# A nanobody against a Campylobacterota thioredoxin-like protein

The binder covers a patch of helix, strand and loop on a thioredoxin-like protein from Campylobacterota. Methionines and a phenylalanine offer nonpolar surface there, interspersed with arginines and acidic residues.

Target sequence: MSLEELQNTIRVEIGVLLYFSGENCNVCHALRPKFKELFDKEFPKLKQIYLDAHENPEISAHYQVFSVPTMIVFMDGREFIREGRLVSMHQLSQKVSRPYIMMTE

Starting nanobody (VHH): DVQLVESGGGLVQAGGSLRLSCAASGFTFSEDYIYWGRQAPGKGREWVSGIASRGGHTAYASSVKGRFTISRDNAKNTLYLQMNNLKPEDTALYYCARLDNDGDDDDYWGQGTQVTVSS

Predicted structure:
């Protein structure tokens, strides 16, 4: 996926989850299935994109991803939430729920 | 300075219609999610309807779905709410708001326009 393709997806979708990981990142591998489960169940209308940060250096640089895991939620084409390894899944869910309901109900 | 100025409210008989307008200034209207909310006397604020920045996605509270239509004209920086088949329970102060993009629930609101529906 190119940076241009990603930017277009973010522009046209109601919302997008970007999840950046690394191959040797145990925290990334532990969190990824939790994010997939949460978004599949509670936010099914949001597009989910999972990227290796090292294999996607142009995208990582553009979004200023300096560590992994980094997850970014875009709503209506704008960065809404950015979290790292210390993310609270409960707080993230609460914060995303409000704009999700307003945009998809 | 960000400003949202609502107009078009008034007194109307049940079953009637009103069209509300919200004139926006001081920000890039075409890039923001904008919505209508309302507050009846002695009650909390209720979300009514919202519209995506490019106008492709609309959403409605169940209490107004099928009766109200939200639209926007990004060239005129204006948000609209067409309200049909009005009921006395639609009586409220109607305001437009810009969704806060920081996830802090600190939206910017206009002052509102009063809608009163008589039986």
């Amino acid at each position: 996926m190119s940076l241009e393709e990603l930017q277009n997806t973010i522009r046209v979708e109601i919302g997008v989850l970007l999840y950046f990981s690394g191959e040797n990142c145990n925290v990334c591998h532990a969190l990824r299935p939790k994010f997939k489960e949460l978004f599949d169940k509670e936010f099914p209308k949001l597009k989910q994109i999972y990227l290796d940060a090292h294999e996607n250096p142009e995208i990582s640089a553009h979004y200023q991803v300096f560590s992994v895991p980094t997850m970014i939620v875009f709503m209506d084409g704008r960065e809404f939430i950015r979290e790292g390894r210390l993310v609270s899944m409960h707080q993230l869910s609460q914060k995303v729920s409000r704009p999700y309901i307003m945009m998809t109900e | 300075d960000v400003q949202l100025v609502e107009s078009g409210g008034g007194l109307v008989q049940a079953g009637g219609s009103l069209r509300l307008s919200c004139a926006a200034s001081g920000f890039t209207f075409s890039e923001d999610y904008i919505y209508w909310g309302r507050q009846a006397p002695g009650k909390g604020r209720e979300w009514v309807s919202g519209i995506a920045s490019r106008g492709g996605h609309t959403a409605y509270a169940s209490s107004v779905k099928g009766r109200f239509t939200i639209s926007r004209d990004n060239a005129k920086n204006t948000l609209y709410l067409q309200m049909n088949n009005l009921k006395p329970e639609d009586t409220a102060l109607y305001y437009c708001a810009r969704l806060d993009n920081d996830g802090d629930d600190d939206d910017y609101w206009g002052q509102g326009t009063q809608v009163t529906v008589s039986s």

All structures here are computer predictions, and the outcomes are calculated from their interfaces rather than measured. Residues are numbered sequentially along each chain, without an antibody numbering scheme. Each trial is built on the running best and compared with it.

## CDR3, CDR1 and the target's methionine pair

Trial 1 makes p.Asn101Pro + p.Gly103Lys in the binder's CDR3, where Asn101 rests against target Arg78 and Gly103 grazes target Phe80 and Lys95. The variant is a poorer predicted binder. It has no reliable modelled pose to inspect, though adding proline and removing glycine could both restrict the loop's shape.

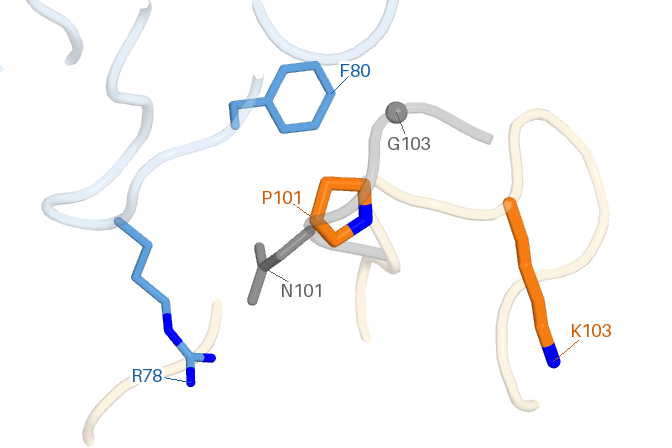
The changes p.Asn101Pro + p.Gly103Lys are overlaid on the earlier pose, with old side chains in gray, new ones in orange, and target Arg78 and Phe80 in blue. Here and below, any dashes link polar atoms that lie close in one sampled model; the text counts only contacts that most of the models share.

Trial 2 is p.Tyr33Ile + p.Asp102Ser. In CDR1, Tyr33 lies against target Met102 and Met103 and hydrogen-bonds to the Met102 backbone, while CDR3's Asp102 only brushes target Phe80. The pair gives a better predicted binder and becomes the running best. Ile33 contacts target Asp76, Pro99 and both methionines, and binder Ala52, His57 and Ala59 gain methionine contacts, although binder Tyr35 loses its hydrogen bond to target Arg98. Ser102 remains peripheral. Closer nonpolar packing may help, but this trial cannot separate the two changes.

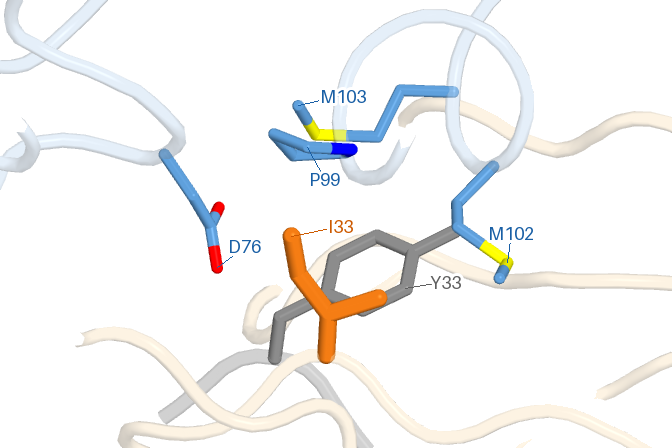
The change p.Tyr33Ile is shown with target Asp76, Pro99, Met102 and Met103.

Trial 3 applies p.Ile33Tyr alone, replacing the isoleucine that meets target Asp76, Pro99 and the methionines. The result is a poorer predicted binder. Tyrosine recovers its hydrogen bond to the target Met102 backbone, but the added CDR2 contacts with the methionines disappear. In this background, the smaller isoleucine probably lets its neighbors settle closer.

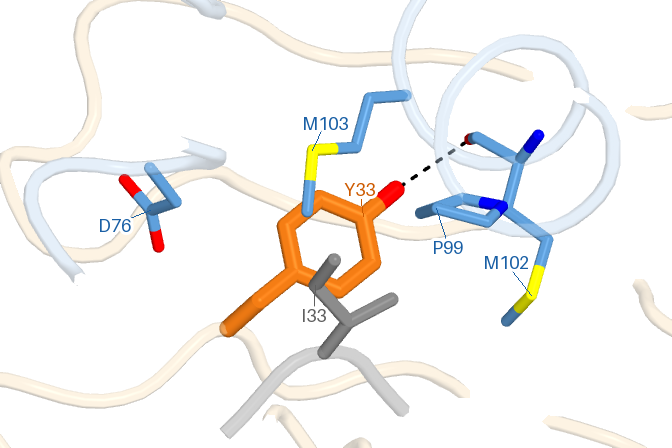
Target Asp76, Pro99, Met102 and Met103 appear around p.Ile33Tyr.

In trial 4, p.Asp100Gly removes a CDR3 side chain at a position that scarcely reaches target Phe80. This makes a far poorer predicted binder, with no dependable pose. So faint a contact does not explain the drop, which may reflect altered loop conformation.

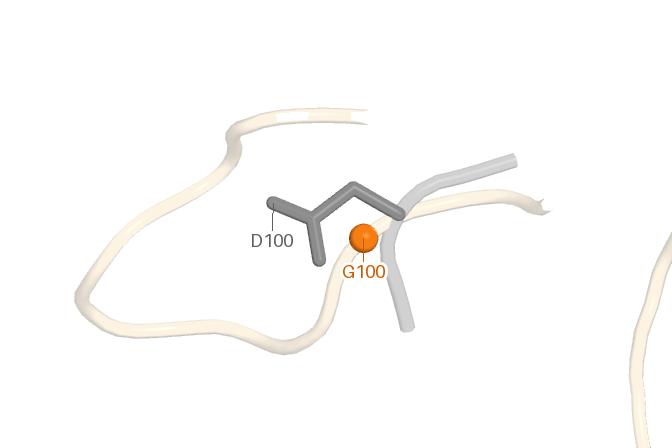
The site of p.Asp100Gly is shown, with no target residue near enough to draw.

Trial 5 combines p.Ile33Thr + p.Ile51Leu. Binder Ile33 sits on the patch around the target methionines, and CDR2's Ile51 just skims target Met102. A far poorer predicted binder results, and it cannot be placed confidently on the target. Threonine may be too small and polar for the patch, or leucine may disturb the support for CDR2.

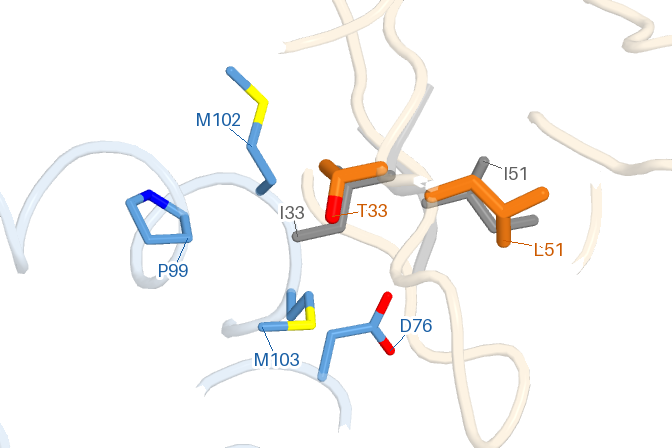
The changes p.Ile33Thr + p.Ile51Leu are laid onto the earlier pose beside target Asp76, Pro99, Met102 and Met103.

## The target's Arg78, Phe80 and Arg98

Trial 6 makes p.Asp32Tyr + p.Ile33Tyr. Binder Asp32 forms a salt bridge with target Arg78, and Ile33 touches target Asp76, Pro99 and the methionines. This is a better predicted binder, and both changes carry forward. Tyr32 lies against target Arg78, and Tyr33 again bonds to the target Met102 backbone. Binder Tyr35 regains target Arg98 and binder Leu99 meets target Phe80, while the added CDR2 packing is lost. Only Tyr32 distinguishes this variant from that of trial 3, so it earns the credit, plausibly because an aromatic ring offers arginine a broad surface to rest on.

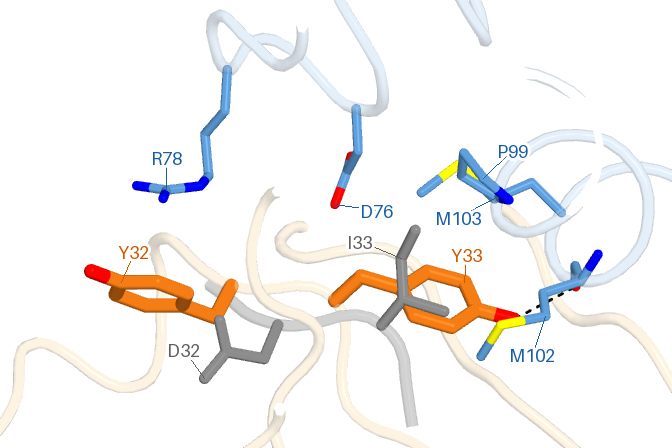
The changes p.Asp32Tyr + p.Ile33Tyr appear with target Asp76, Arg78, Pro99, Met102 and Met103.

Trial 7, p.Asp100Tyr, puts a ring where the binder's aspartate hardly meets target Phe80. The variant is a poorer predicted binder. Tyr100 contacts target Phe80 and Arg98 and hydrogen-bonds to the target Lys95 backbone, but binder His57 and Ala59 lose target Ile14 and Met103, respectively. Bulk on the CDR3 side may lever CDR2 away.

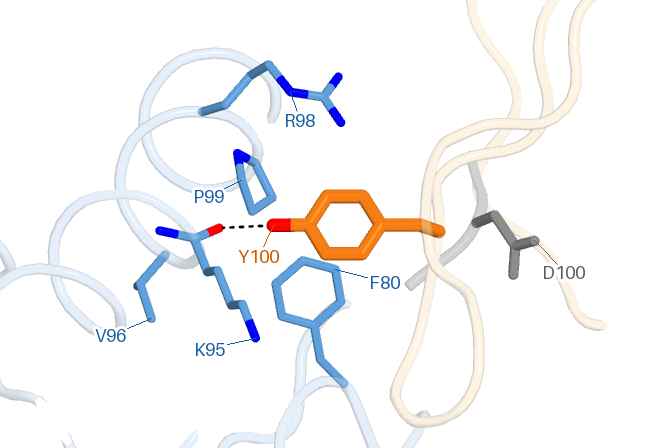
Target Phe80, Lys95, Val96, Arg98 and Pro99 are drawn around p.Asp100Tyr.

Trial 8 is p.Tyr33Arg + p.Asp107Asn. Binder Tyr33 covers the target methionines, and CDR3's Asp107 forms a salt bridge with target Arg98. Together the changes yield a far poorer predicted binder whose pose is uncertain. Placing a charge on nonpolar surface and neutralizing the arginine's partner could each be costly.

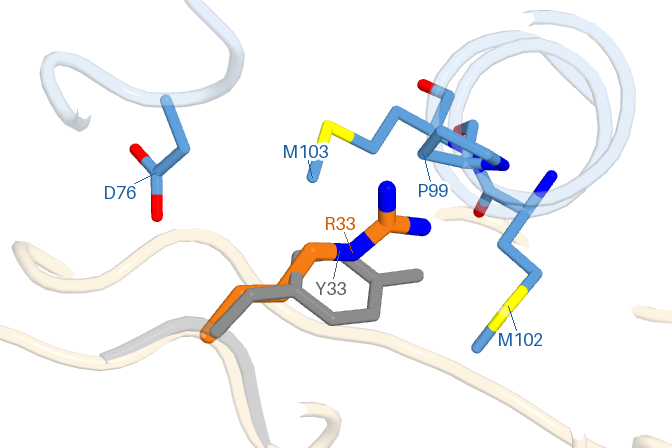
The change p.Tyr33Arg is overlaid on the earlier pose near target Asp76, Pro99, Met102 and Met103.

## CDR2 and the target's loops

Trial 9 introduces p.His57Arg + p.Asn101Arg. Binder His57 leans on target Ile14, and binder Asn101 now rests on target Phe80. The outcome is a far poorer predicted binder. Arg57 keeps the Ile14 contact and bonds to the target Val12 backbone, but Arg101 comes close to target Arg78, which loses its packing with binder Tyr32. Repulsion between the positive charges is a likely contributor, though neither change is tested alone.

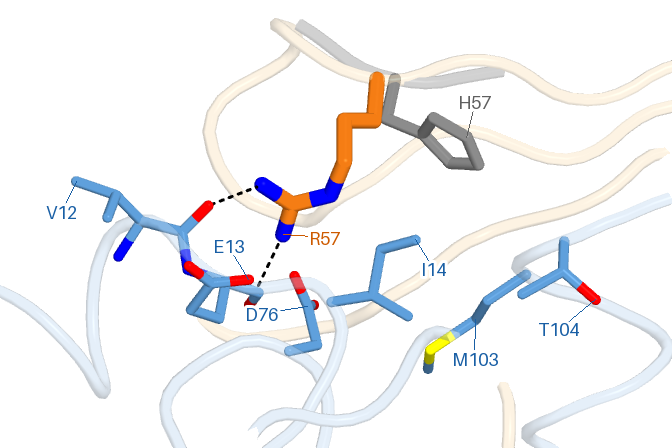
The change p.His57Arg is shown with target residues including Val12, Ile14, Asp76 and Met103.

In trial 10, p.Ser53Lys replaces a CDR2 serine that hydrogen-bonds to target Asp76 through both backbone and side chain. Lysine makes a poorer predicted binder. It keeps the backbone bond, lies along Asp76 and bonds to that residue's backbone, yet forms no salt bridge. The short hydroxyl seems to fit this spacing better than a long, charged chain.

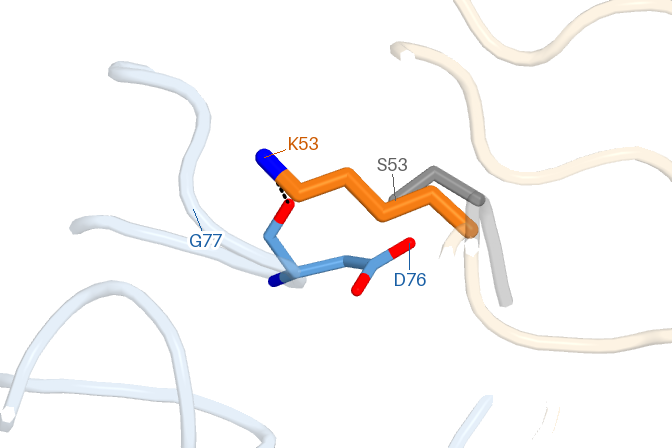
Target Asp76 and Gly77 are drawn beside p.Ser53Lys.

Trial 11 pairs p.Ala52Gly + p.Asp104Ser. Binder Ala52 lightly touches target Asp76, while CDR3's Asp104 lies against target Arg98 in a salt bridge. This variant is a far poorer predicted binder. Gly52 stays marginal, Ser104 hardly reaches the arginine, and binder Tyr32 and Leu99 lose their packing against target Arg78 and Phe80. The missing charge pair may be responsible, as may a looser CDR2.

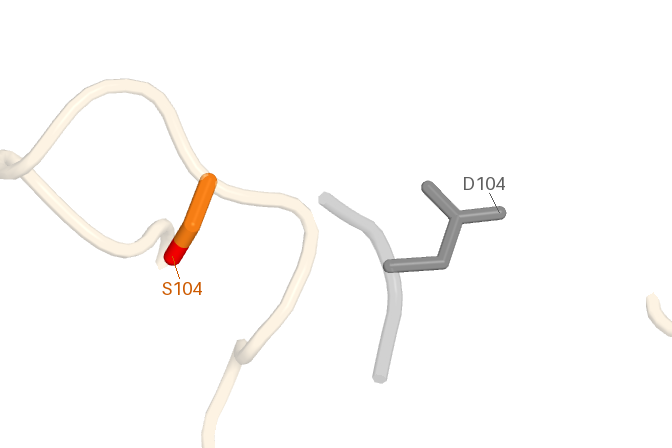
The site of p.Asp104Ser is shown with the old binder laid onto the new pose.

## CDR3, the target's strands and the neighboring helix

Trial 12 applies p.Asp100Gly to the running best, where binder Asp100 still only grazes target Phe80. It produces a better predicted binder and is kept. Gly100 adds no contact of its own, but binder Ser102 now pairs backbone to backbone with target Phe80 and touches target Ile81, while binder Leu99 leaves Phe80. Glycine may let the loop align with the strand. The same change is strongly unfavorable in trial 4, so its effect appears to depend on binder positions 32 and 33.

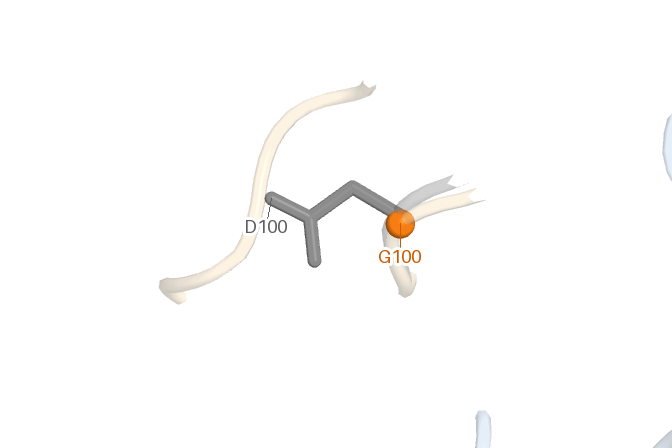
The change p.Asp100Gly appears with no target residue within drawing range.

Trial 13 makes p.Tyr35Ile + p.Asp107Arg. Both old residues hold target Arg98, Tyr35 by a hydrogen bond and Asp107 by a salt bridge, and Tyr35 also touches target Met102. The design becomes a far poorer predicted binder and lacks a trustworthy pose. Removing two partners of the arginine while bringing in a like charge is the probable cause.

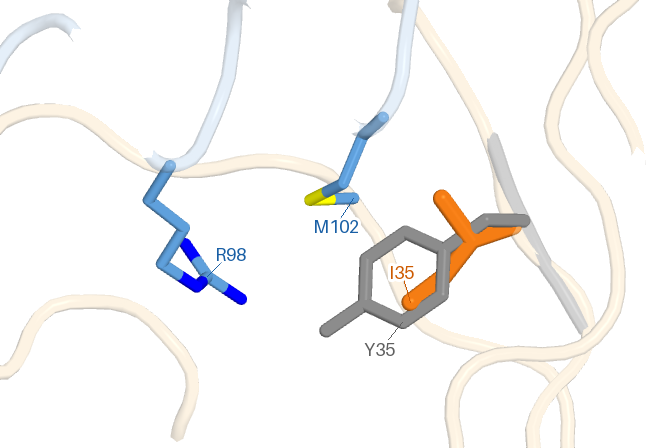
The change p.Tyr35Ile is laid onto the earlier pose with target Arg98 and Met102.

Trial 14 is p.Tyr33Leu + p.Ala52His. Binder Tyr33 contacts target Asp76 and both methionines, with hydrogen bonds to Asp76 and the Met102 backbone, while binder Ala52 merely brushes Asp76. A far poorer predicted binder follows. Leu33 keeps only the methionine contacts, and His52 reaches target Ile14 and Met103. The bonds from binder Tyr35 to target Arg98 and from binder Ser102 to target Phe80 are lost, suggesting that the new packing shifts the binder.

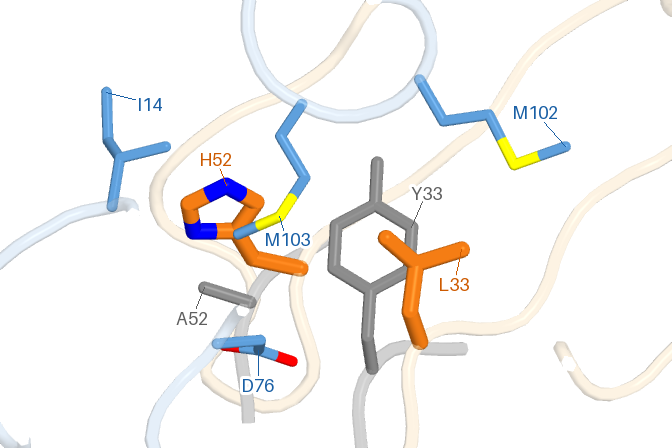
Target Ile14, Asp76, Met102 and Met103 are shown with p.Tyr33Leu + p.Ala52His.

Trial 15 combines p.Tyr33Met + p.Ser102Leu. Binder Tyr33 spans target Asp76 and the methionines, while binder Ser102 hydrogen-bonds to the target Phe80 backbone and touches target Ile81 and Lys95. The variant is a far poorer predicted binder. Met33 packs much as isoleucine does, and Leu102 lies on target Glu79, Phe80 and Ile81, but neither retains the old hydrogen bonds. Binder Tyr32 and Tyr35 also lose their bonds to the target arginines. Nonpolar contact apparently fails to make up for these losses.

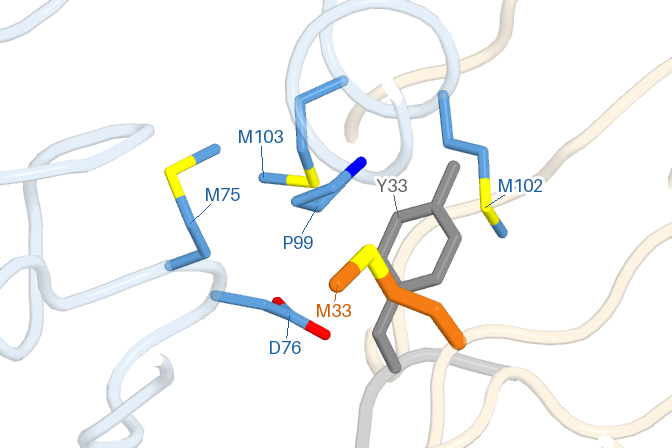
The change p.Tyr33Met appears among target Met75, Asp76, Pro99, Met102 and Met103.

In trial 16, p.Gly103Ala + p.Asp105Glu alters two CDR3 residues with no lasting target contact. As a predicted binder it is about equal, and the running best stays. Ala103 takes over the backbone pairing with target Phe80 from binder Ser102, and binder Glu105 stays free. Salt bridges appear elsewhere as some packing disappears, so gains and losses may cancel.

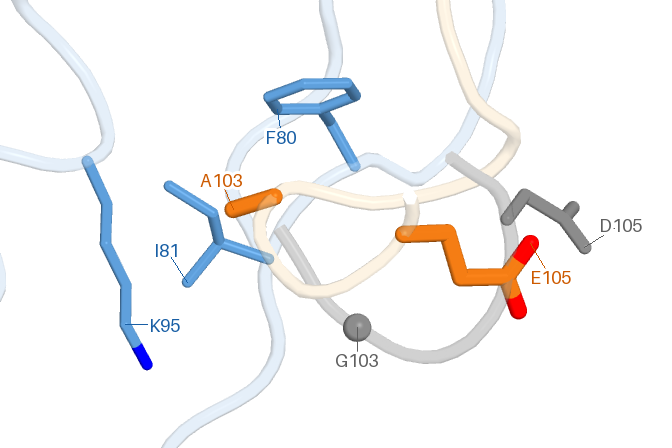
The changes p.Gly103Ala + p.Asp105Glu are shown near target Phe80, Ile81 and Lys95, with the old binder laid onto the new pose.

Trial 17, p.Asp107Trp, replaces the binder aspartate paired with target Arg98. This gives a poorer predicted binder. Tryptophan finds no stable contact, and although binder Asp106 picks up a salt bridge to the arginine, it seems an incomplete substitute.

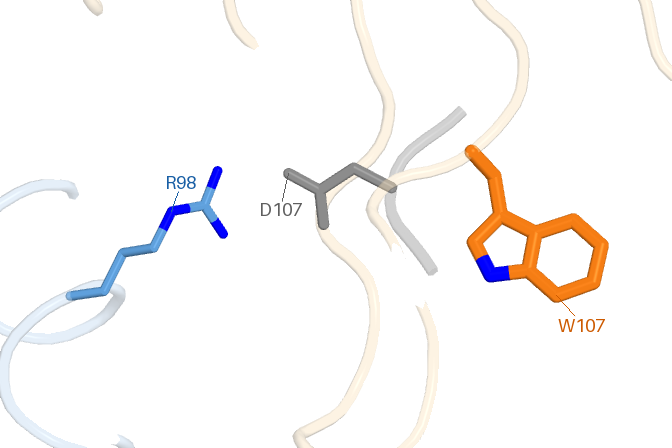
Target Arg98 is drawn with p.Asp107Trp.

## The whole interface

The overall best is the design from trial 12, which differs from the start by p.Asp32Tyr + p.Asp100Gly + p.Asp102Ser. It is a far better predicted binder than the start, and its modelled interface is moderately confident.

Its sequence: DVQLVESGGGLVQAGGSLRLSCAASGFTFSEYYIYWGRQAPGKGREWVSGIASRGGHTAYASSVKGRFTISRDNAKNTLYLQMNNLKPEDTALYYCARLGNSGDDDDYWGQGTQVTVSS

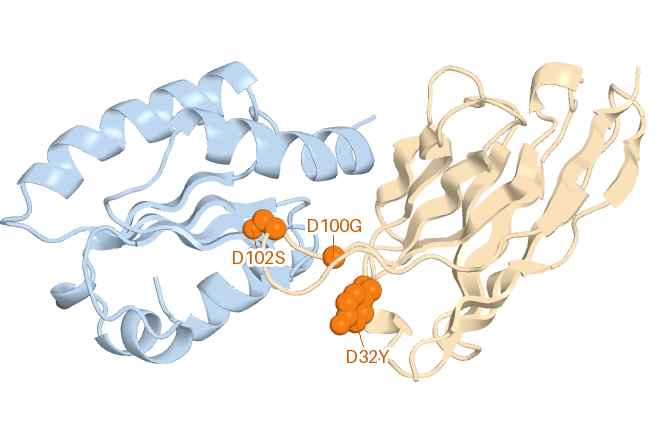
The whole complex shows the target in pale blue and the binder in pale orange, with side chains that differ from the start as orange spheres.

The predictions favor a sizable, uncharged side chain at binder position 33, over target Met102 and Met103. Tyrosine serves in the best design. Isoleucine outranks it beside Asp32 but is untested beside Tyr32. Against target Arg78, they favor aromatic Tyr32 over aspartate, and against target Asp76, short Ser53 over lysine. Target Arg98 is best served by an acid at binder position 107, accompanied by a hydrogen bond from binder Tyr35.

Along target Phe80 and Ile81, the favored CDR3 has small residues, Gly100 and Ser102, and pairs its backbone with the strand, although the glycine helps only in the background with Tyr32 and Tyr33.

The predictions disfavor a bulky ring at binder position 100 or 107. On the less certain evidence of paired changes, they also disfavor positive charge beside target Arg78 or Arg98, a charged or small polar residue over the methionines, and giving up hydrogen bonds for nonpolar contact alone.